The chemical problem at this site is to cover exposed hydrocarbon while satisfying the polar groups around it. The target, a DUF1659 domain-containing protein from Lactobacillaceae, presents aromatic and aliphatic side chains on a helix and neighbouring strands and loops, with charged residues among them.

Target sequence: MKKTWIKANATYTMVGAGHEKGLRRNFTNVVEDVSDEQLTKFGAVLADLSGDSFEKVVVNNATIIAE

The binder is an antibody Fv, and it starts as: VH: QVQLLESGGGLVQPGGSLRLSCAASGFTFDDFYMSWVRQAPGKGLEWVSGILVFLNLIYYADSVKGRFTISRDNSKNTLYLQMNSLRAEDTAVYYCARSSLTEGLSLLLIYWGQGTLVTVSS VL: QSVLTQPPSASGTPGQRVTISCSGSSSNIDNHYISWYQQLPGTAPKLLIYKNNKRLSGVPDRFSGSKSGTSASLAISGLQSEDEADYYCSALYIYSLKTVFGGGTKLTVL

In silico complex, binder last:
């Protein structure tokens, strides 16, 4: 069995005026070994530059398992 | 002290390729947003490509998408721009630029190199 | 063609106040922070103003920025000969990490 990582994306939820329930923003091609600290740092950057609050990030990984 | 030094410019024929390098010093390369910005002779600034290094988030201007590839080598503290299928309108001085992660200044292009000239001409 | 429109030139005499405009749309100015860059002849651009109206450390207070609706402005009071340069407005589209520059304004000090 061979396990091959393909891709990851990160979906950030930002909360602010006009989207108090949250607005989702997706970033594709995130590195396989991204840390929680790196994800949180970028959330803080997005909050600073948008004026919104960083609520959460969801990372989705895709991996092939093949013979 | 932050320093950025571009190299690899020169004269190339239409349809040709060049690889630009930006040697960085005075900071930890991994933590920043970096960009290539170009300026055609006598014209304005045009953003070409950017990378958020620690997440590998890569974006291109529509004018270069599919022809140019931004990349980096973190061990050499060097940013690259591979330029393929060059056209006359790609003639420009190419600047390497870096942001700061200081609050309020994130993703803004604060540190700039001196540029390297690319001329695409027959 | 730039989506941020600036007058191609502006002029003033020493001591005067000049204003450089940057016009766009809700998708690029109203919804985004605007920055201003100075480019002296033969040099790389230099960031002056960020977040619409904040000066980078070391920038003289005679430079000021503002934004209203789909328009942004850079004002230079007490104009000096060393202010002769090209000036660019810029928007950062934070969710696509793309930067857009205006077409630039050549400021001449008479």
């Amino acid at each position: 069995m061979k396990k091959t990582w393909i891709k990851a994306n990160a979906t950030y939820t930002m909360v602010g005026a006009g989207h108090e329930k949250g607005l989702r923003r997706n970033f594709t091609n995130v590195v396989e070994d991204v840390s929680d600290e790196q994800l949180t740092k970028f959330g803080a950057v997005l909050a600073d530059l948008s004026g919104d609050s960083f609520e959460k990030v969801v990372v989705n990984n895709a991996t092939i398992i093949a013979e | 002290q932050v320093q950025l030094l571009e190299s690899g410019g020169g004269l190339v024929q239409p349809g040709g390729s060049l690889r630009l390098s930006c040697a960085a010093s005075g900071f930890t390369f991994d933590d920043f947003y970096m960009s290539w910005v170009r300026q055609a002779p006598g014209k304005g600034l045009e953003w070409v490509s950017g990378i958020l290094v620690f997440l590998n988030l890569i974006y291109y201007a529509d004018s270069v998408k599919g022809r140019f590839t931004i990349s980096r080598d973190n061990s050499k503290n060097t940013l690259y721009l591979q330029m393929n299928s060059l056209r006359a309108e790609d003639t420009a001085v190419y600047y390497c630029a870096r942001s700061s992660l200081t609050e309020g200044l994130s993703l803004l292009l604060i540190y700039w190199g001196q540029g390297t000239l690319v001329t695409v001409s027959s | 063609q730039s989506v941020l429109t600036q007058p191609p030139s502006a002029s003033g005499t020493p001591g005067q106040r000049v204003t450089i405009s940057c016009s766009g749309s809700s998708s690029n100015i109203d919804n985004h922070y605007i920055s201003w860059y100075q480019q002296l002849p033969g040099t790389a651009p230099k960031l002056l103003i960020y977040k619409n109206n904040k000066r980078l450390s070391g920038v003289p207070d005679r430079f000021s920025g503002s934004k209203s609706g789909t328009s942004a402005s850079l004002a230079i009071s007490g104009l000096q000969s060393e202010d002769e340069a090209d000036y660019y407005c810029s928007a950062l589209y934070i969710y696509s990490l793309k930067t857009v520059f205006g077409g630039g304004t050549k400021l001449t000090v008479l």

Binder residues are marked HC (heavy chain) or LC (light chain) and numbered sequentially along each chain; unmarked residues belong to the target. Every structure and change in binding here is computed by a model, not measured. Each design is made from, and compared with, the best one so far, called the template.

## Design 1: CDR-H3

What does HC Leu107→Ser do?

Prediction: It is harmful. Leucine rests against Val45 and Leu49 on the target's helix, whereas serine only grazes them, and the HC Gly104 backbone loses its hydrogen bond to Asp48. This greasy patch seems to need a larger, nonpolar partner.

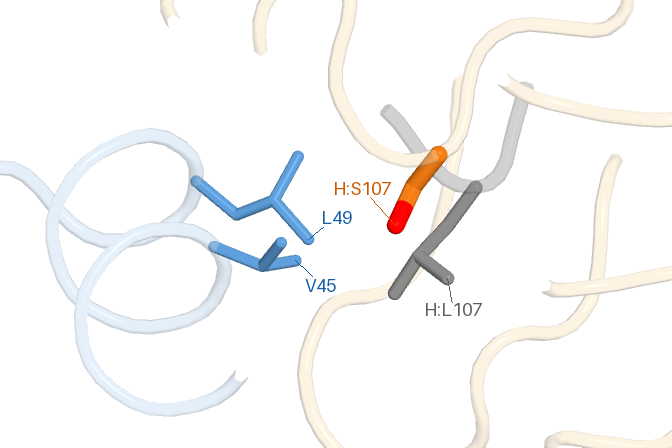
HC Leu107→Ser near Val45 and Leu49, with the old side chain gray, the new one orange and target residues blue. Dashes in these pictures mark polar contacts in a single prediction; the text goes by what most predictions agree on, which may be fewer bonds.

## Design 2: The heavy-chain loops

How does HC Asp31→Leu + HC Leu55→Ala + HC Tyr59→Trp + HC Gly104→Pro fare?

Prediction: This is a poorer binder. HC Leu31 gains packing on Gln38 and HC Trp59 on Phe27. However, HC Ala55 gives up leucine's packing on Val34 and Phe42 and its backbone hydrogen bond with Val31, while HC Pro104, which has no backbone NH, loses the bond to Asp48. These losses may outweigh the gains.

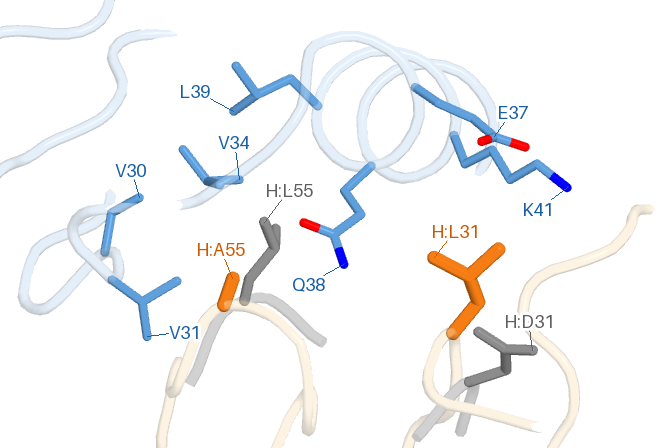
HC Leu55→Ala and HC Asp31→Leu near Val31, Val34 and Gln38.

## Design 3: CDR-H2 and CDR-H3

What about HC Leu55→Phe + HC Leu57→Met + HC Tyr59→Trp + HC Gly104→Pro?

Prediction: The combination is harmful. HC Phe55 reaches Tyr12, Leu39 and Phe42 but drops the Val31 bond. HC Met57 loses leucine's packing on Phe27 and Phe42, HC Trp59 finds no lasting contact, and proline again forfeits the Asp48 bond. No single mutation can be blamed.

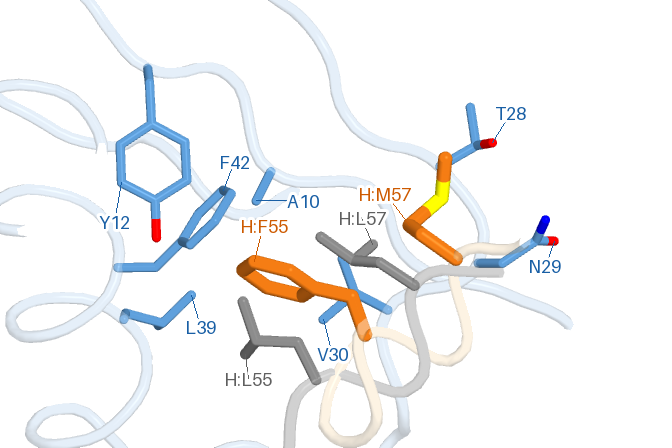
HC Leu55→Phe and HC Leu57→Met near Tyr12, Leu39 and Phe42.

## Design 4: CDR-L1

Does LC Ile29→Met matter?

Prediction: It is harmless, with about the same result as the template, which stays. Neither side chain makes steady contact with the target.

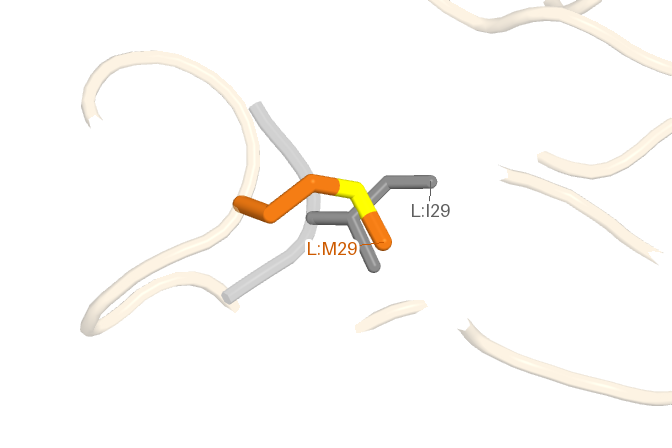
LC Ile29→Met, with no target residue close enough to draw.

## Design 5: A charge in CDR-H2

What follows from HC Leu57→Lys?

Prediction: The result is a poorer binder. Leucine lies against Phe27 and Phe42, but lysine merely brushes Thr28. Its charged tip is probably a bad match for this aromatic surface.

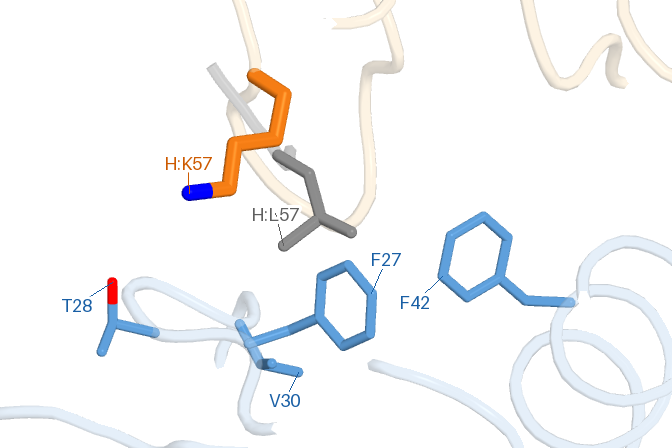
HC Leu57→Lys near Phe27, Thr28 and Phe42.

## Design 6: Across the heavy chain

How does HC Asp31→Asn + HC Leu57→Met + HC Thr102→Gln + HC Ser106→Ala do?

Prediction: It is very harmful. In the template, HC Leu57 meets Phe27 and Phe42, and HC Ser106 meets Val45. The model cannot place the mutant reliably, so contacts offer no explanation.

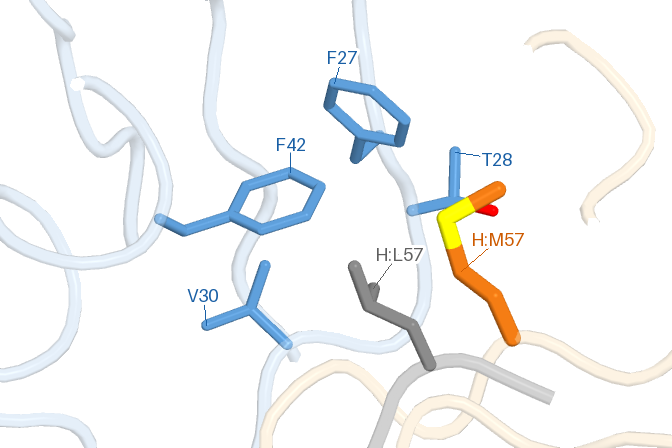
HC Leu57→Met near Phe27 and Phe42.

## Design 7: Both CDR3 loops

What is the effect of HC Ser106→Asp + HC Leu107→Phe + LC Ile94→Val + LC Tyr95→Phe?

Prediction: This is a far poorer binder, with no trustworthy pose. The original residues together cover Val45, Leu46, Leu49 and Ser50, with LC Tyr95 also reaching Met14 and Arg25. An aspartate beside Val45 and near acidic Asp48 could be unfavorable, but that is conjecture.

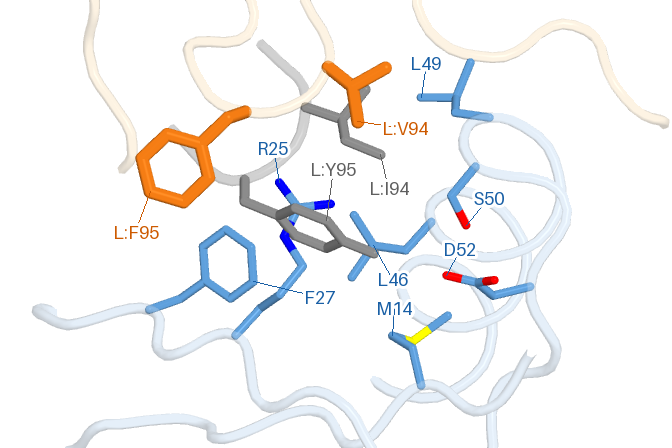
LC Tyr95→Phe and LC Ile94→Val near Arg25, Leu46 and Leu49.

## Design 8: CDR-L2

What happens with LC Lys51→Asn?

Prediction: The mutation is harmful. Lysine forms a salt bridge with Asp48, and the shorter, neutral asparagine keeps no regular contact. Losing that charge pair is the likely cost.

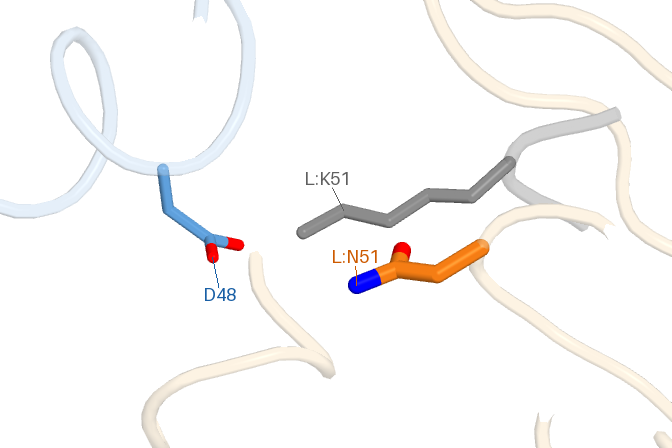
LC Lys51→Asn near Asp48.

## Design 9: Both chains

And HC Leu52→Thr + HC Asn56→Asp + HC Gly104→Trp + LC Lys51→Arg?

Prediction: Together they are very harmful. The original residues engage Phe42 (HC Leu52), Val31 (HC Asn56) and Asp48 (HC Gly104 and LC Lys51). Arginine keeps the positive charge, but the mutant's position is too uncertain to say which contacts survive.

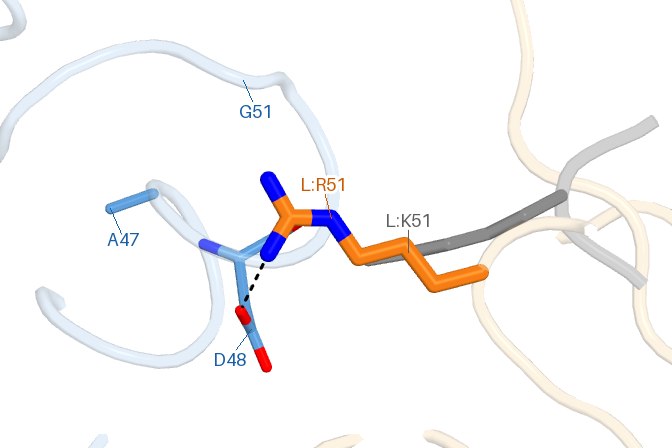
LC Lys51→Arg near Ala47, Asp48 and Gly51.

## Design 10: Conservative substitutions

Where does HC Phe29→Ile + HC Leu57→Met + HC Ser106→Ala + LC Ile94→Val lead?

Prediction: It gives a much poorer binder, without a dependable pose. Mild as they look, the mutations alter partners of Phe27, Phe42, Val45 and Leu49 at once. The cause remains unresolved.

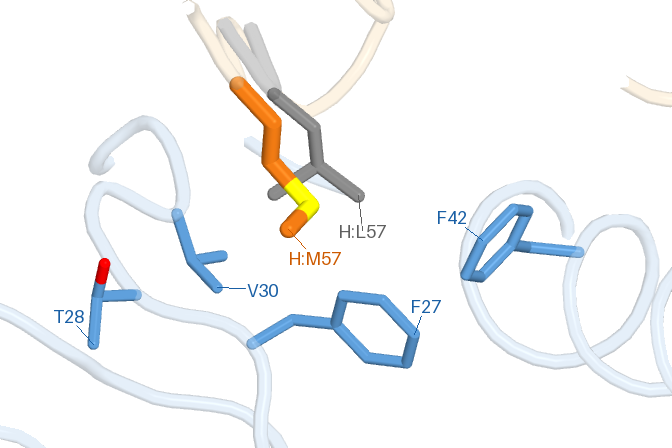
HC Leu57→Met beside Phe27, Val30 and Phe42.

## Design 11: Rearranging aromatics

How does HC Asp31→Glu + HC Phe54→Thr + HC Leu55→Phe + LC Ile94→Phe compare?

Prediction: It is a poorer binder. HC Phe55 lies against Val30, Leu39 and Phe42 without the Val31 bond, and positions HC 54 and HC 57 both lose their packing on Phe42. LC Phe94 trades Leu49 for Leu46, while HC Glu31 only skims Gln38 and Lys41. Thinner coverage of Phe42 and Leu49 may contribute.

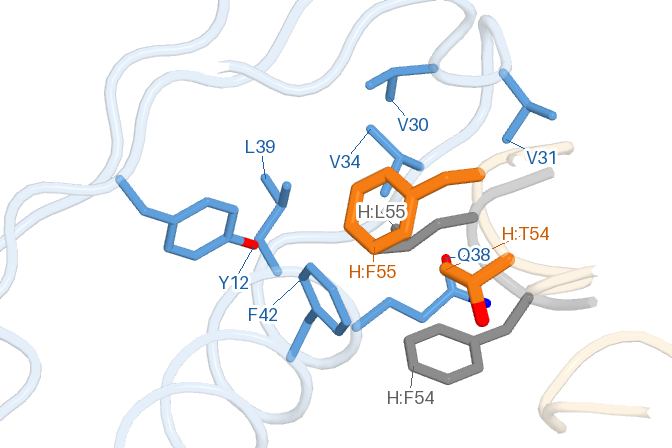
HC Leu55→Phe and HC Phe54→Thr near Gln38, Leu39 and Phe42.

## Design 12: Branching in CDR-H2

What does HC Leu55→Val change?

Prediction: It is harmful. Valine only grazes the loop from Asn29 to Val34, losing the Val31 backbone bond and the packing on Val34 and Phe42. As with alanine, the side chain appears too short.

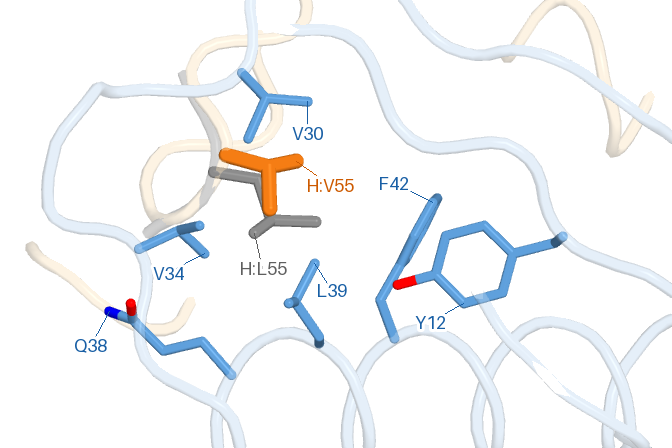
HC Leu55→Val near Val30, Val34 and Phe42.

## Design 13: A polar ring

What comes of HC Phe54→His?

Prediction: The swap is harmless but brings no clear gain, so the template stays. Histidine still packs on Gln38 and adds a hydrogen bond to it, plausibly offsetting the lost contact with Phe42.

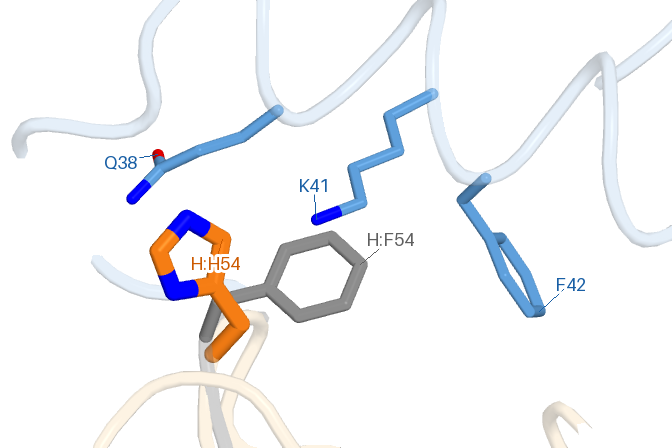
HC Phe54→His near Gln38, Lys41 and Phe42.

## Design 14: Size and charge

How does HC Phe32→Asn + HC Leu55→Phe + HC Leu105→Lys + LC Tyr95→Asp fare?

Prediction: This is a better binder and becomes the template. HC Phe55 gives up the Val31 bond but spans Val34, Gln38, Leu39 and Phe42. LC Asp95 replaces tyrosine's packing on Met14, Arg25 and Leu46 with a salt bridge to Arg25. HC Lys105 bonds to Asp48 through its backbone, and HC Ser106 gains hydrogen bonds there too. HC Asn32 stays off the target, and HC Leu57 slips from Phe27.

The added polar pairing may explain the gain, but no mutation is isolated, and HC Phe55 also appears in poorer designs.

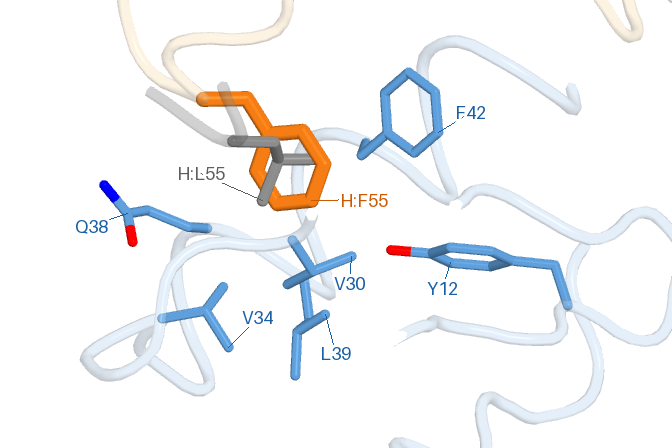
HC Leu55→Phe near Val34, Gln38, Leu39 and Phe42.

## Design 15: The edge of CDR-H2

What does HC Tyr59→Arg do?

Prediction: It is helpful and is carried forward. Tyrosine only brushes Phe27, and arginine only brushes Phe27 and Thr28. Elsewhere, HC Phe54 regains packing on Gln38 and HC Leu107 loses it on Val45. These small shifts do not clearly explain the gain.

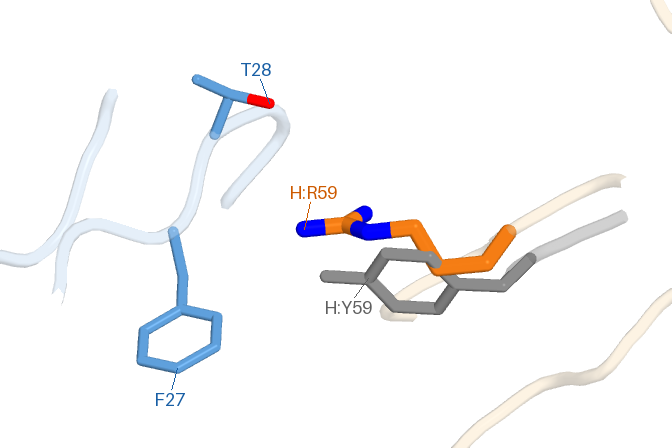
HC Tyr59→Arg near Phe27 and Thr28.

## Design 16: A flexible side chain

What about HC Leu57→Met by itself?

Prediction: This makes a better binder and the new template. Leucine here packs on Phe42, whereas methionine settles against Phe27; HC Phe54 loses its packing on Gln38. An unbranched nonpolar chain may reach Phe27 more easily. The same mutation occurs in poorer designs, but only with other changes and on the earlier template.

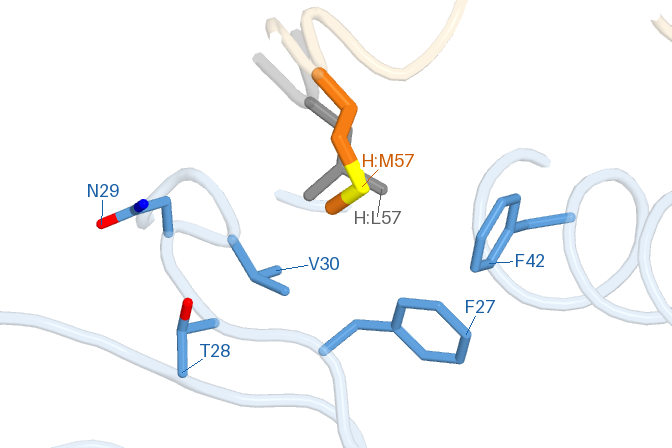
HC Leu57→Met near Phe27, Thr28 and Phe42.

## Design 17: Small side chains

What results from HC Ser100→Asp + HC Ser106→Ala + HC Leu107→Ser + LC Asp95→Ser?

Prediction: The set is very harmful. HC Ala106 packs on Val45 and keeps a backbone bond to Asp48, but has no hydroxyl to bond with. HC Ser107 hardly reaches Leu49, and LC Ser95 reduces the Arg25 salt bridge to a hydrogen bond. HC Asp100 stays clear of the target. The losses probably add up.

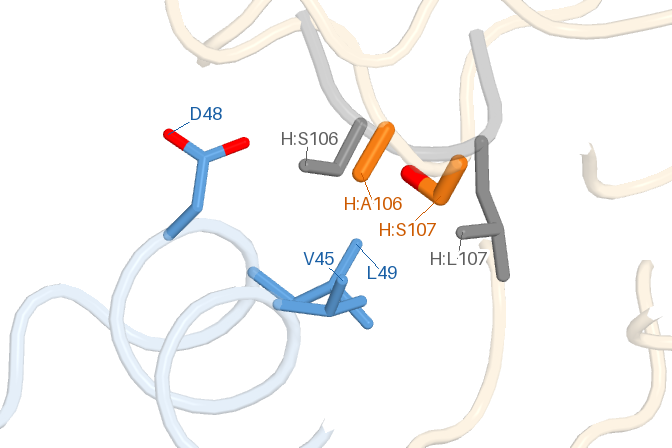
HC Ser106→Ala and HC Leu107→Ser near Val45, Asp48 and Leu49.

## Design 18: Acids and bulk

How does HC Phe54→Ile + HC Gly104→Phe + HC Leu107→Asp + LC Leu97→Asp do?

Prediction: It is a far poorer binder that the model cannot position reliably. In the template, HC Leu107 covers Leu49 and LC Leu97 covers Phe27 and Phe42, so the aspartates would plausibly put charge against hydrocarbon. The residues at HC 54 and HC 104, which bond to Gln38 and Asp48, change too, leaving the cause uncertain.

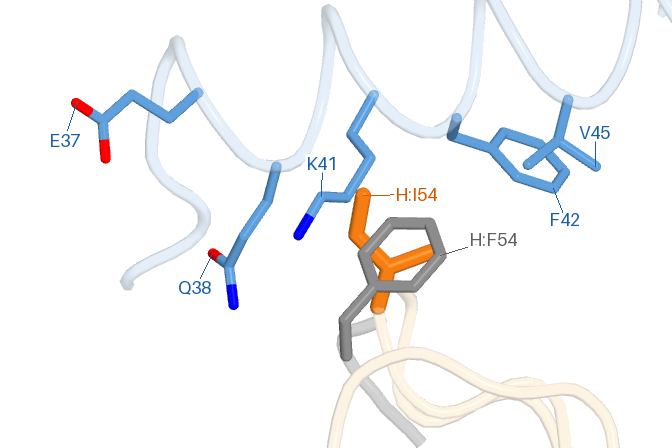
HC Phe54→Ile, laid onto the template's pose, near Gln38, Lys41, Phe42 and Val45.

## What the target wants

Design 16 is the best overall, carrying HC Phe32→Asn + HC Leu55→Phe + HC Leu57→Met + HC Tyr59→Arg + HC Leu105→Lys + LC Tyr95→Asp. It is a far better predicted binder than the start, although its modelled interface is only moderately confident.

Final sequence: VH: QVQLLESGGGLVQPGGSLRLSCAASGFTFDDNYMSWVRQAPGKGLEWVSGILVFFNMIRYADSVKGRFTISRDNSKNTLYLQMNSLRAEDTAVYYCARSSLTEGKSLLLIYWGQGTLVTVSS VL: QSVLTQPPSASGTPGQRVTISCSGSSSNIDNHYISWYQQLPGTAPKLLIYKNNKRLSGVPDRFSGSKSGTSASLAISGLQSEDEADYYCSALYIDSLKTVFGGGTKLTVL

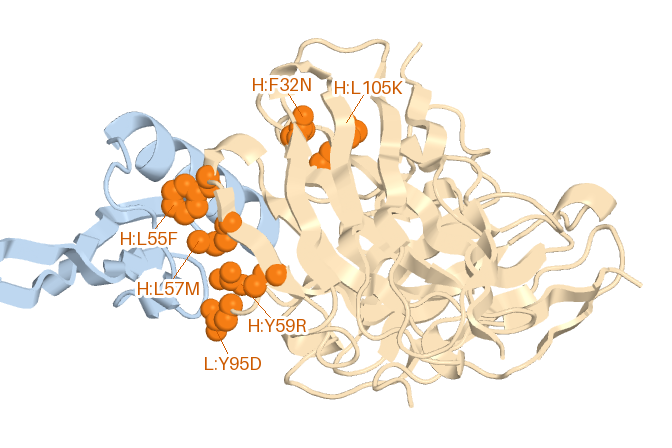
The final complex, with the target pale blue, the binder pale orange and side chains that differ from the start as orange spheres.

The predictions favor broad nonpolar coverage. HC Leu52, HC Phe54, HC Phe55 and LC Leu97 surround Phe42, while HC Met57 and LC Leu97 meet Phe27. HC Leu107, LC Tyr33, LC Leu92 and LC Ile94 cover Leu49. HC 55 seems to need at least leucine's reach, whereas HC 54 tolerates histidine on the starting template.

They also favor partners for the target's charges. Asp48 takes a salt bridge from LC Lys51 and hydrogen bonds from the backbone of HC 104–106 and the HC Ser106 hydroxyl. LC Asp95 pairs with Arg25 and HC Asp31 with Lys41, though neither pair is tested alone. Arginine is preferred to tyrosine at HC 59 for unclear reasons.

The predictions argue against shortening HC 55 or HC 107, putting lysine at HC 57, or removing the positive charge at LC 51. Replacing HC Gly104 or HC Ser106 also looks risky, although that evidence comes only from combined mutations.